Antibody Fv replacements against a Bacteroides winged helix-turn-helix protein

The target is a winged helix-turn-helix domain-containing protein from Bacteroides, possibly a single domain of it. The site is an exposed loop, with the helices and strand that flank it.

Target sequence: MEIHLANLRYVYDSHEFYVDDRKIQVRPQSASLLLLFLKAPYYTVTKEEIISSLWRQGDSNAGDRVRRALSDLRAFFRENSVNLSIESSGYVHSLAVLKR

Starting Fv: VH: EVKLEESGGGLVQPGGSMKLSCAASGFSLSNYFMNWVRQSPEKGLEWVAEISNVANAQAIYYAESVKERFTILRDDSKSSVYLQMNSLRAEDTGIYYCSRIPTTPTSSRHFFMDVWGAGTTVTVSS VL: DIQMTQSPTSLSASVGETVTITCRTSENILFGVTWYQQKQGKSPQVLVYNEKKLADGVPSRFSGSGSGTQYSLKINSLQPEDFGTYYCQHWVHFLSTFGGGTKLEIK

The predicted pose of the binder on its target:
Amino acid sequence: MEIHLANLRYVYDSHEFYVDDRKIQVRPQSASLLLLFLKAPYYTVTKEEIISSLWRQGDSNAGDRVRRALSDLRAFFRENSVNLSIESSGYVHSLAVLKR
Amino acid sequence: EVKLEESGGGLVQPGGSMKLSCAASGFSLSNYFMNWVRQSPEKGLEWVAEISNVANAQAIYYAESVKERFTILRDDSKSSVYLQMNSLRAEDTGIYYCSRIPTTPTSSRHFFMDVWGAGTTVTVSS
Amino acid sequence: DIQMTQSPTSLSASVGETVTITCRTSENILFGVTWYQQKQGKSPQVLVYNEKKLADGVPSRFSGSGSGTQYSLKINSLQPEDFGTYYCQHWVHFLSTFGGGTKLEIK
């Protein structure tokens, strides 16, 4: 079973990511965040959902960690030519397909 | 008053076709994800199809049981959603509801079907 | 595809009793389930979403709980107006699945 979105493909059984049919490695935190998005209703998550999914403890730095994780995932998309963006509106974040 | 009203149901023979309509009032349809959900005594509620809003390129999704036989359509200028049903089978018999997801850009975090119509009955029988 | 199994299929209980309806999924889900109530002859209405958040106007005798593969709707101090059919629902991205339903009859 697989998830396909834009030029990204995720294979459940092997836990592998592909971009344009090339297998790619994804840093563990970025992989966890990407999977959270891919499984979320309408590819949409909140800051609080990111915190609870990726980390067990909240602290004063949780907001900074969320911003860093989102920035890292955006960089991963750019570095690997993934046709996705993260659209943010306040505390809500969604995957969107880039027009190419 | 926010309201959805389905129409177009009735009796049809197996292999036949039918088009359902859903008229929306009291809100701007173009901002919302819209769904068809059907209900039968055997299966209860069964999701059929979804069409996303204009901002999400009106992407369309179908349940596997109806894929390639049913077509969901929206016409935001007429505040309407449609379901074209072809190659109908006895197991397609049921009450068909139109429903809305409260997924506007500023409030899209609450994922449930908040407004349902009263339904229209489709009977597929010889 | 995530399969959803709802139990019991039907249930009879008296006013004032506490009942629990369960929804099981074939694999872990991260965002919980949504619960609907459908009264006889009417369309469904949302009760609980995101596993435990009550929709506007829903009495506090309803509560949702669960995680992973098992989710429950609890109705404390059952009232005559609570009879009907209850459904759980889940999404994976844009694909939605309902449970098979639980018919609650009041003795």
């Amino acid at each position: 079973m697989e998830i396909h979105l834009a030029n990204l493909r995720y294979v459940y059984d092997s836990h592998e990511f592909y971009v344009d049919d090339r297998k790619i490695q994804v840093r563990p935190q970025s992989a966890s965040l990407l999977l959270l998005f891919l499984k979320a209703p309408y590819y949409t998550v909140t800051k609080e959902e990111i915190i609870s999914s990726l980390w067990r403890q909240g602290d004063s730095n949780a907001g900074d960690r969320v911003r860093r994780a989102l920035s890292d995932l955006r960089a991963f998309f750019r570095e690997n030519s993934v046709n996705l963006s993260i659209e943010s509106s306040g505390y809500v974040h969604s995957l969107a397909v880039l027009k190419r | 008053e926010v309201k959805l009203e389905e129409s177009g149901g009735g009796l049809v023979q197996p292999g036949g076709s039918m088009k359902l309509s859903c008229a929306a009032s009291g809100f701007s349809l173009s901002n919302y994800f819209m769904n068809w959900v059907r209900q039968s005594p055997e299966k209860g509620l069964e999701w059929v199809a979804e069409i996303s809003n204009v901002a999400n390129a009106q992407a369309i999704y179908y349940a596997e049981s109806v894929k390639e036989r049913f077509t969901i359509l929206r016409d935001d200028s007429k505040s309407s959603v449609y379901l074209q049903m072809n190659s109908l089978r006895a197991e397609d018999t049921g009450i068909y509801y139109c429903s809305r997801i409260p997924t506007t850009p500023t409030s899209s975090r609450h994922f449930f079907m908040d407004v349902w119509g009263a339904g229209t009955t489709v009977t597929v029988s010889s | 595809d995530i399969q959803m199994t709802q139990s019991p299929t039907s249930l009879s209980a008296s006013v004032g009793e506490t009942v629990t309806i369960t929804c099981r999924t074939s694999e872990n889900i991260l965002f919980g389930v949504t619960w609907y109530q459908q009264k006889q002859g009417k369309s469904p209405q949302v009760l609980v979403y995101n596993e435990k958040k009550l929709a506007d106007g829903v009495p506090s005798r309803f509560s949702g709980s669960g995680s992973g593969t098992q989710y429950s709707l609890k109705i404390n101090s059952l009232q005559p107006e609570d009879f009907g059919t209850y459904y759980c629902q889940h999404w994976v991205h844009f694909l939605s699945t309902f449970g098979g339903g639980t018919k609650l009859e009041i003795k």

All structures and binding effects here are computed, and none is measured. Heavy- and light-chain residues carry the prefixes H: and L:, and target residues carry none. Numbering runs sequentially along each chain and follows no antibody scheme.

The starting interface centers on the target's P41, Y42 and Y43. H:F33, H:I101, H:F111, L:W91 and L:F94 surround Y42, and H:E50 hydrogen-bonds to it. Alongside, L:F31 lies against A40, P41 and their neighbors, and H:R109 forms a salt bridge with E49. Each trial is compared with the parent sequence, meaning the best design so far.

Trial 1. The replacements are H:F33P in CDR-H1 and L:H93F in CDR-L3. H:F33 rests on Y42, while L:H93 touches Y43 and makes backbone-to-backbone hydrogen bonds with A40 and Y42. Computed binding goes down, and the parent sequence stays. The variant has no reliable modelled pose, so contacts cannot explain the loss, and neither replacement can be blamed alone.

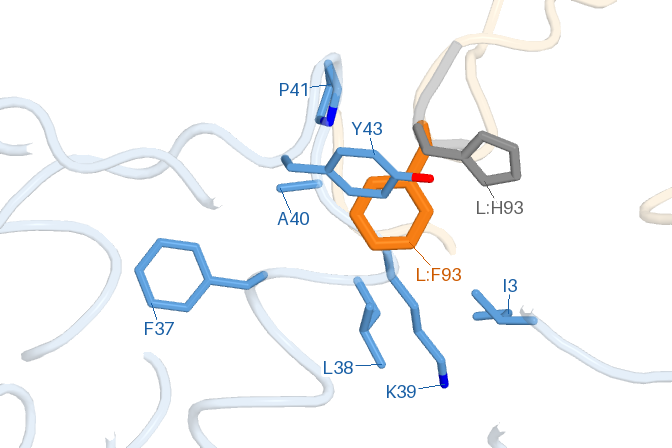
L:H93F, with the variant laid onto the parent's pose near K39, A40, P41 and Y43, shows the old side chain in gray, the new one in orange and target residues in blue. Each close-up shows one of several predicted models, with close polar atoms joined by dashes; some don't hold up in repeat predictions, and the text doesn't count them.

Trial 2. H:F111W enlarges a CDR-H3 ring that contacts P41, Y42 and T44, and L:F94D puts an acid in place of a CDR-L3 ring lying against Y42 and Y43. The pair comes out behind in the prediction and is dropped. Its placement on the target is uncertain. Crowding by tryptophan and the cost of burying a carboxylate are both possible causes.

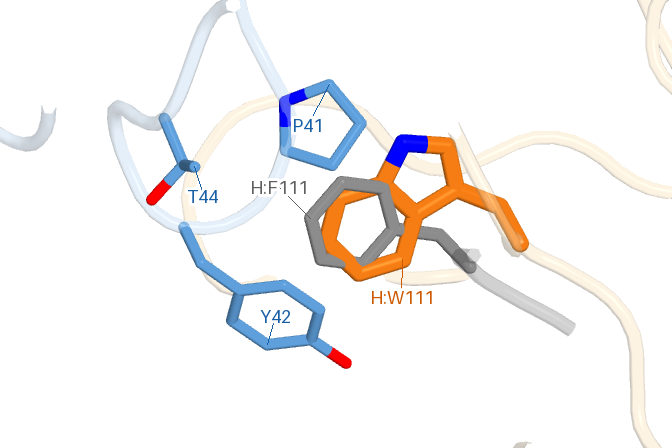
H:F111W is shown with target residues P41, Y42 and T44.

Trial 3. L:H93F is now combined with L:F94Q. In the parent sequence, L:H93 bonds to the backbone of A40 and Y42, and L:F94 contacts both loop tyrosines. The combination is predicted to improve binding and becomes the parent sequence. L:F93 settles into a largely hydrophobic pocket formed by M1, I3, Y10, Y12, L35, L38 and K39, and its backbone bonds to that of K39. L:Q94 takes over the hydrogen bonds to the A40 and Y42 backbone and touches P41 and Y43. Elsewhere, H:Y61 gains a hydrogen bond to Y43, and L:V92 meets K39. The likely benefit is a buried ring next to an amide that satisfies the loop's backbone. Since L:H93F also appears in trial 1, its value seems to depend on the replacements around it.

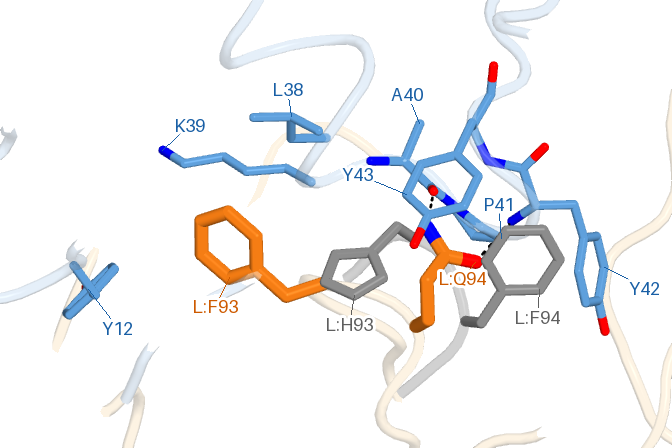
L:H93F and L:F94Q are shown near Y12 and L38 through Y43, with the old binder laid onto the new pose.

Trial 4. L:W91R exchanges a CDR-L3 tryptophan, now resting on P41, for a flexible, positively charged side chain. Computed binding goes up sharply, and the replacement is carried forward. L:R91 only grazes K39, but L:Q94 gains a hydrogen bond to the L38 backbone. The arginine's own contact does not explain so large an effect. Removing the bulky indole may let CDR-L3 sit better against the target loop.

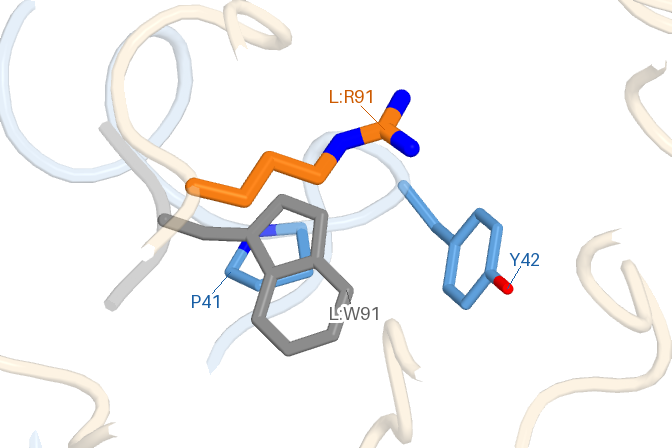
L:W91R is shown with target residues P41 and Y42.

Trial 5. L:Q94S shortens the residue that bonds to the backbone of L38, A40 and Y42 and leans on Y43. The replacement is predicted to destabilize the complex severely and is discarded. No dependable pose emerges. Serine can form hydrogen bonds, but it is probably too short to span the backbone groups that the glutamine amide reaches.

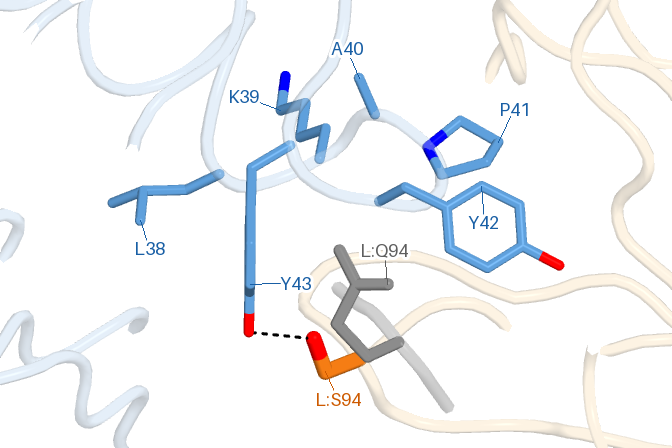
L:Q94S is shown beside the target segment L38 through Y43.

Trial 6. H:I101V trims one carbon from a CDR-H3 side chain in contact with Y42. Computed binding is essentially unchanged, and the parent sequence keeps isoleucine. Valine still reaches Y42, which suggests that either branched hydrophobic residue is enough here.

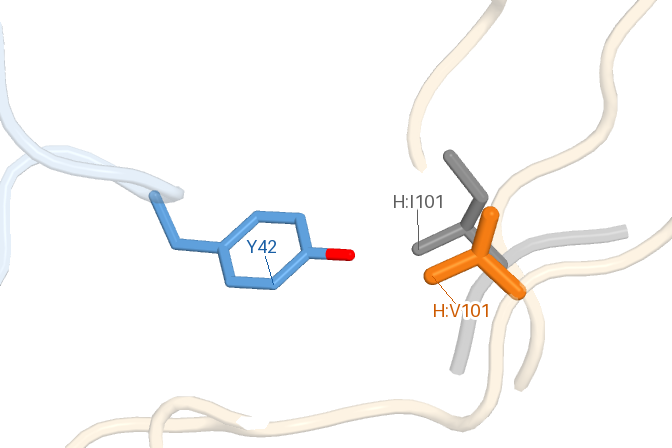
H:I101V is shown next to target residue Y42.

Trial 7. H:T103K, H:H110R and L:Q94R each add positive charge. H:T103 and H:H110, both in CDR-H3, only brush Y42, whereas L:Q94 holds the loop backbone. The variant comes out far behind in the prediction and is set aside. Its pose shifts: H:K103 lies against Y42, H:R110 skims P41, and L:R94 still touches Y43 but keeps only the backbone bond to A40. New contacts, including backbone hydrogen bonds from H:F33 and H:I101 to Y42, come with the loss of the bonds from H:Y61 to Y43 and from L:E27 to Y12. Disruption of the glutamine's network is a plausible cause, though the three effects cannot be separated.

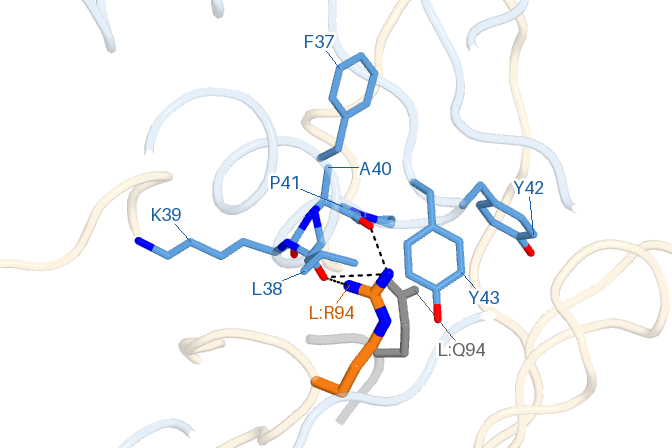
L:Q94R is shown beside the target segment F37 through Y43.

Trial 8. The replacements are H:A57D, H:R109N, H:H110K and L:F93D. H:A57 in CDR-H2 has no lasting contact, and H:H110 brushes Y42. H:R109 in CDR-H3 pairs with E49 and bonds to the T44 backbone, and L:F93 fills the pocket. Computed binding goes down steeply, so none is kept. The pose is too uncertain to assign contacts. Aspartate would be poorly solvated in a hydrophobic pocket, and asparagine cannot form the salt bridge, so either could contribute.

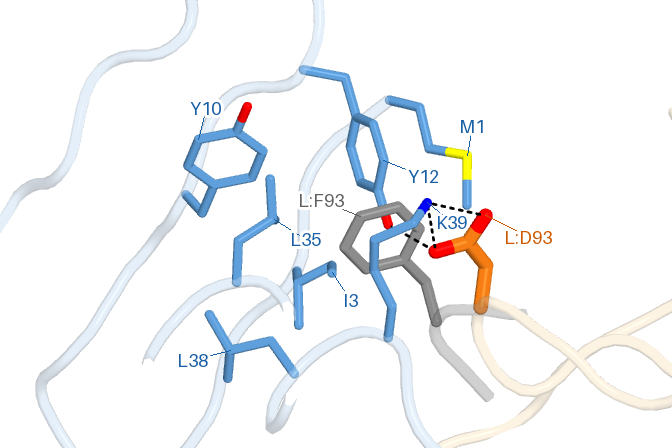
L:F93D is shown with M1, I3, Y10, Y12, L35, L38 and K39.

Trial 9. L:V92Y and L:Q94W place large aromatics on either side of L:F93. The valine contacts K39, and the glutamine bonds to the loop backbone. Together they are predicted to impair binding greatly, and the parent sequence stands. There is no trustworthy pose to inspect. Tryptophan probably cannot reproduce the amide's hydrogen bonds, and either ring may crowd CDR-L3.

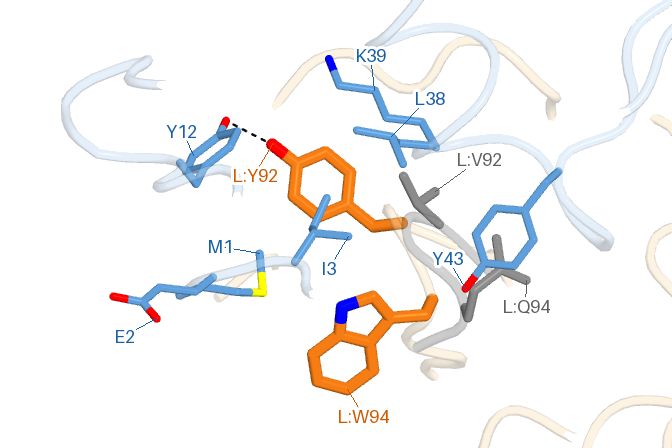
L:Q94W and L:V92Y are shown with M1, I3, Y12, L38, K39 and Y43.

Trial 10. H:T103Y, H:R109Y and H:H110M all alter CDR-H3. H:T103 and H:H110 make only glancing contact with Y42, while H:R109 engages T44 and E49. This set comes out behind in the prediction and is not retained. H:Y103 rests on Y42, but neither H:Y109 nor H:M110 keeps a steady hold on the target. Losing the arginine's salt bridge and backbone bond may outweigh the added packing.

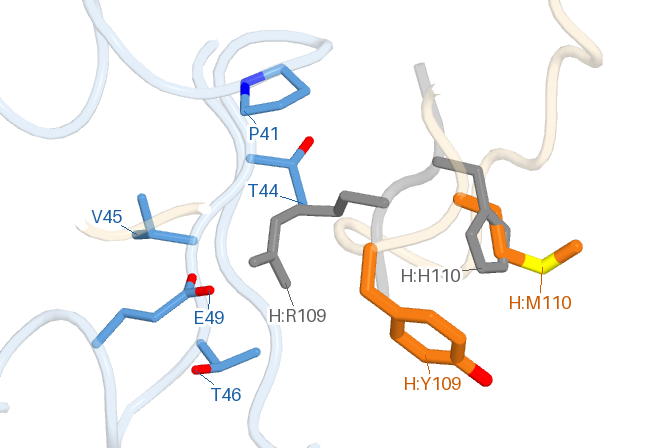
H:R109Y and H:H110M are shown with P41, T44, V45, T46 and E49.

Trial 11. L:V92I adds one carbon to the side chain lying against K39. It is predicted to stabilize the complex and enters the parent sequence. L:I92 keeps the K39 contact, and L:E27 in CDR-L1 gains a salt bridge to the same lysine. Isoleucine may support the lysine's aliphatic stem in a way that presents its charge to the glutamate.

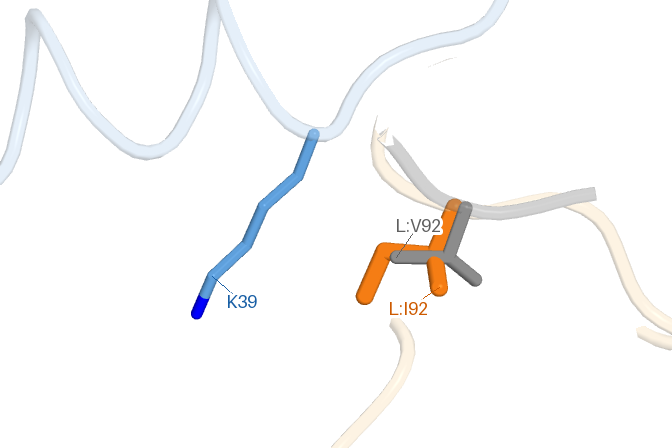
L:V92I is shown next to target residue K39.

Trial 12. L:I92F puts an aromatic ring at that same contact with K39. Computed binding goes down by a wide margin, and isoleucine stays. L:F92 leaves K39 for M1 and Y12. L:E27 loses both its packing against Y12 and its salt bridge, and L:F93 loses its backbone bond to K39. The ring appears to make its new contacts at its neighbors' expense, which is also compatible with the result for tyrosine in trial 9.

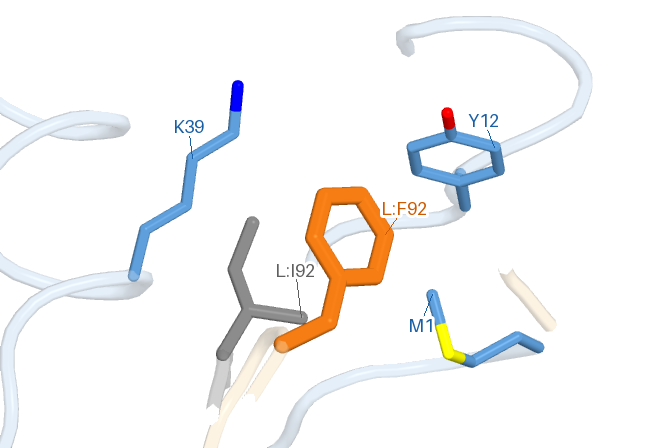
L:I92F is shown with M1, Y12 and K39.

Trial 13. H:S107K introduces a charge at a CDR-H3 position with no persistent target contact. The prediction is about level with the parent sequence, which is retained. Lysine finds no steady partner either, so it probably remains in solvent.

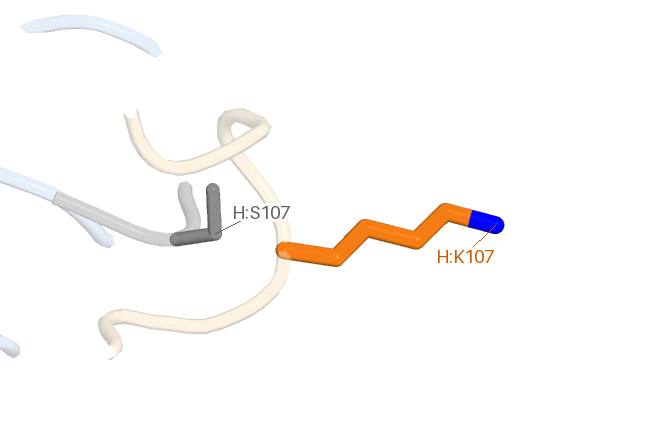
H:S107K is shown with the old binder laid onto the new pose and no target residue close enough to draw.

Trial 14. H:L29F, H:A57N, H:T103Y and L:K53N fall in CDR-H1, CDR-H2, CDR-H3 and CDR-L2, respectively. None of the old residues touches the target consistently in the current parent sequence. The variant comes out ahead in the prediction, and all four are carried forward. H:Y103 lies against Y42, H:N57 lightly touches V97 and K99, and H:F29 and L:N53 make no steady contact. H:H110 gains a backbone hydrogen bond to Y42, while H:R109 loses its packing against T44. Aromatic contact with Y42 is a plausible contributor, here with H:R109 intact, unlike in trial 10. No single replacement can take the credit.

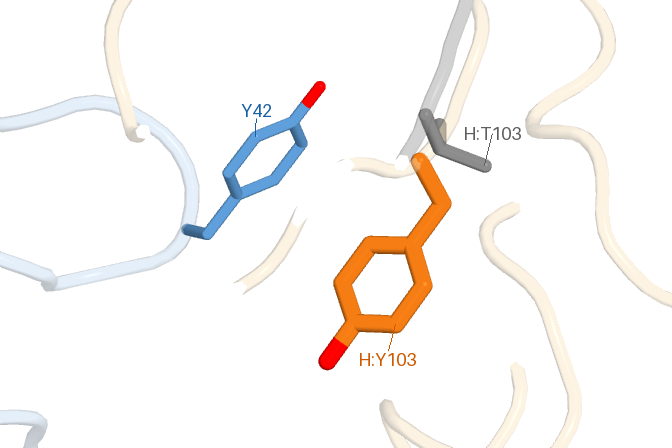
H:T103Y is shown next to target residue Y42.

Trial 15. H:F33P and H:S107K return, together with H:S52G in CDR-H2. H:F33 contacts Y42, and neither serine has a steady partner on the target. Computed binding goes up, and the variant becomes the parent sequence. H:P33 keeps contact with Y42, H:G52 just reaches it, and H:K107 remains free. H:E50 regains a hydrogen bond to Y42, while the backbone bonds from H:P102 and H:H110 to Y42 disappear, as does the bond from H:Y61 to Y43. Smaller residues may let Y42 settle toward H:E50. The contrast with trial 1 suggests that the effect of proline depends on the surrounding sequence.

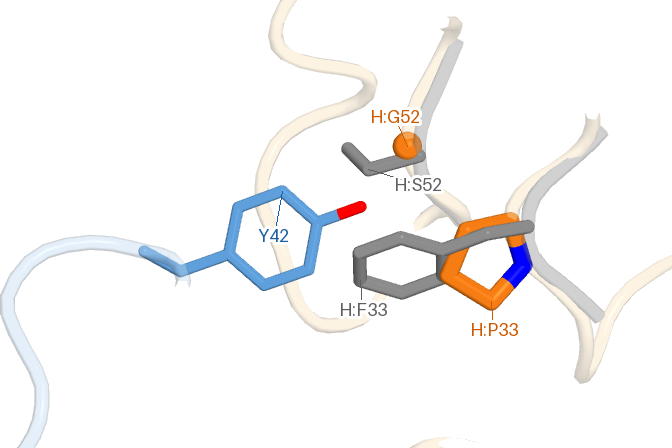
H:F33P and H:S52G are shown near Y42, with the old binder laid onto the new pose.

The best design overall is that of trial 15, which comes out far ahead of the start in the prediction and has a confidently modelled interface. It carries H:L29F, H:F33P, H:S52G, H:A57N, H:T103Y, H:S107K, L:K53N, L:W91R, L:V92I, L:H93F and L:F94Q.

Final Fv: VH: EVKLEESGGGLVQPGGSMKLSCAASGFSFSNYPMNWVRQSPEKGLEWVAEIGNVANNQAIYYAESVKERFTILRDDSKSSVYLQMNSLRAEDTGIYYCSRIPYTPTKSRHFFMDVWGAGTTVTVSS VL: DIQMTQSPTSLSASVGETVTITCRTSENILFGVTWYQQKQGKSPQVLVYNEKNLADGVPSRFSGSGSGTQYSLKINSLQPEDFGTYYCQHRIFQLSTFGGGTKLEIK

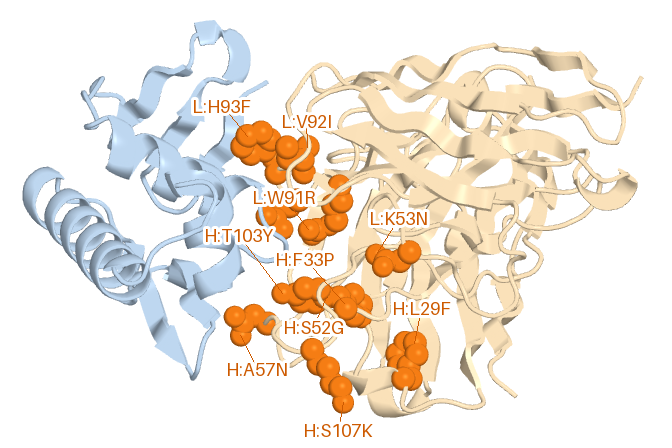
The whole final complex is shown with the target in pale blue, the binder in pale orange and the side chains that differ from the start as orange spheres.

Against this target, the predictions favor a CDR-L3 that combines hydrophobic burial with recognition of the loop backbone. Phenylalanine at L:93 fills the pocket lined by I3, Y10, Y12, L35 and L38, and glutamine at L:94 bonds to the backbone of L38, A40 and Y42. A branched aliphatic residue at L:92, preferably isoleucine, lies against K39, with acidic L:E27 meeting the lysine's charge. Arginine is strongly favored over tryptophan at L:91, apparently for indirect reasons.

On the heavy chain, the favored design encloses P41 and Y42 with the rings of H:P33, H:Y103 and H:F111, offers Y42 a hydrogen bond from H:E50, and keeps H:R109 for E49 and the T44 backbone. These preferences are less certain, because they rest on modelled contacts and grouped replacements. Valine at H:101 and lysine at H:107 make little computed difference.

The predictions most clearly argue against shortening L:94 to serine or placing phenylalanine at L:92. Grouped trials also caution against charged or bulky residues at L:94, an acid at L:93, and giving up the arginine at H:109.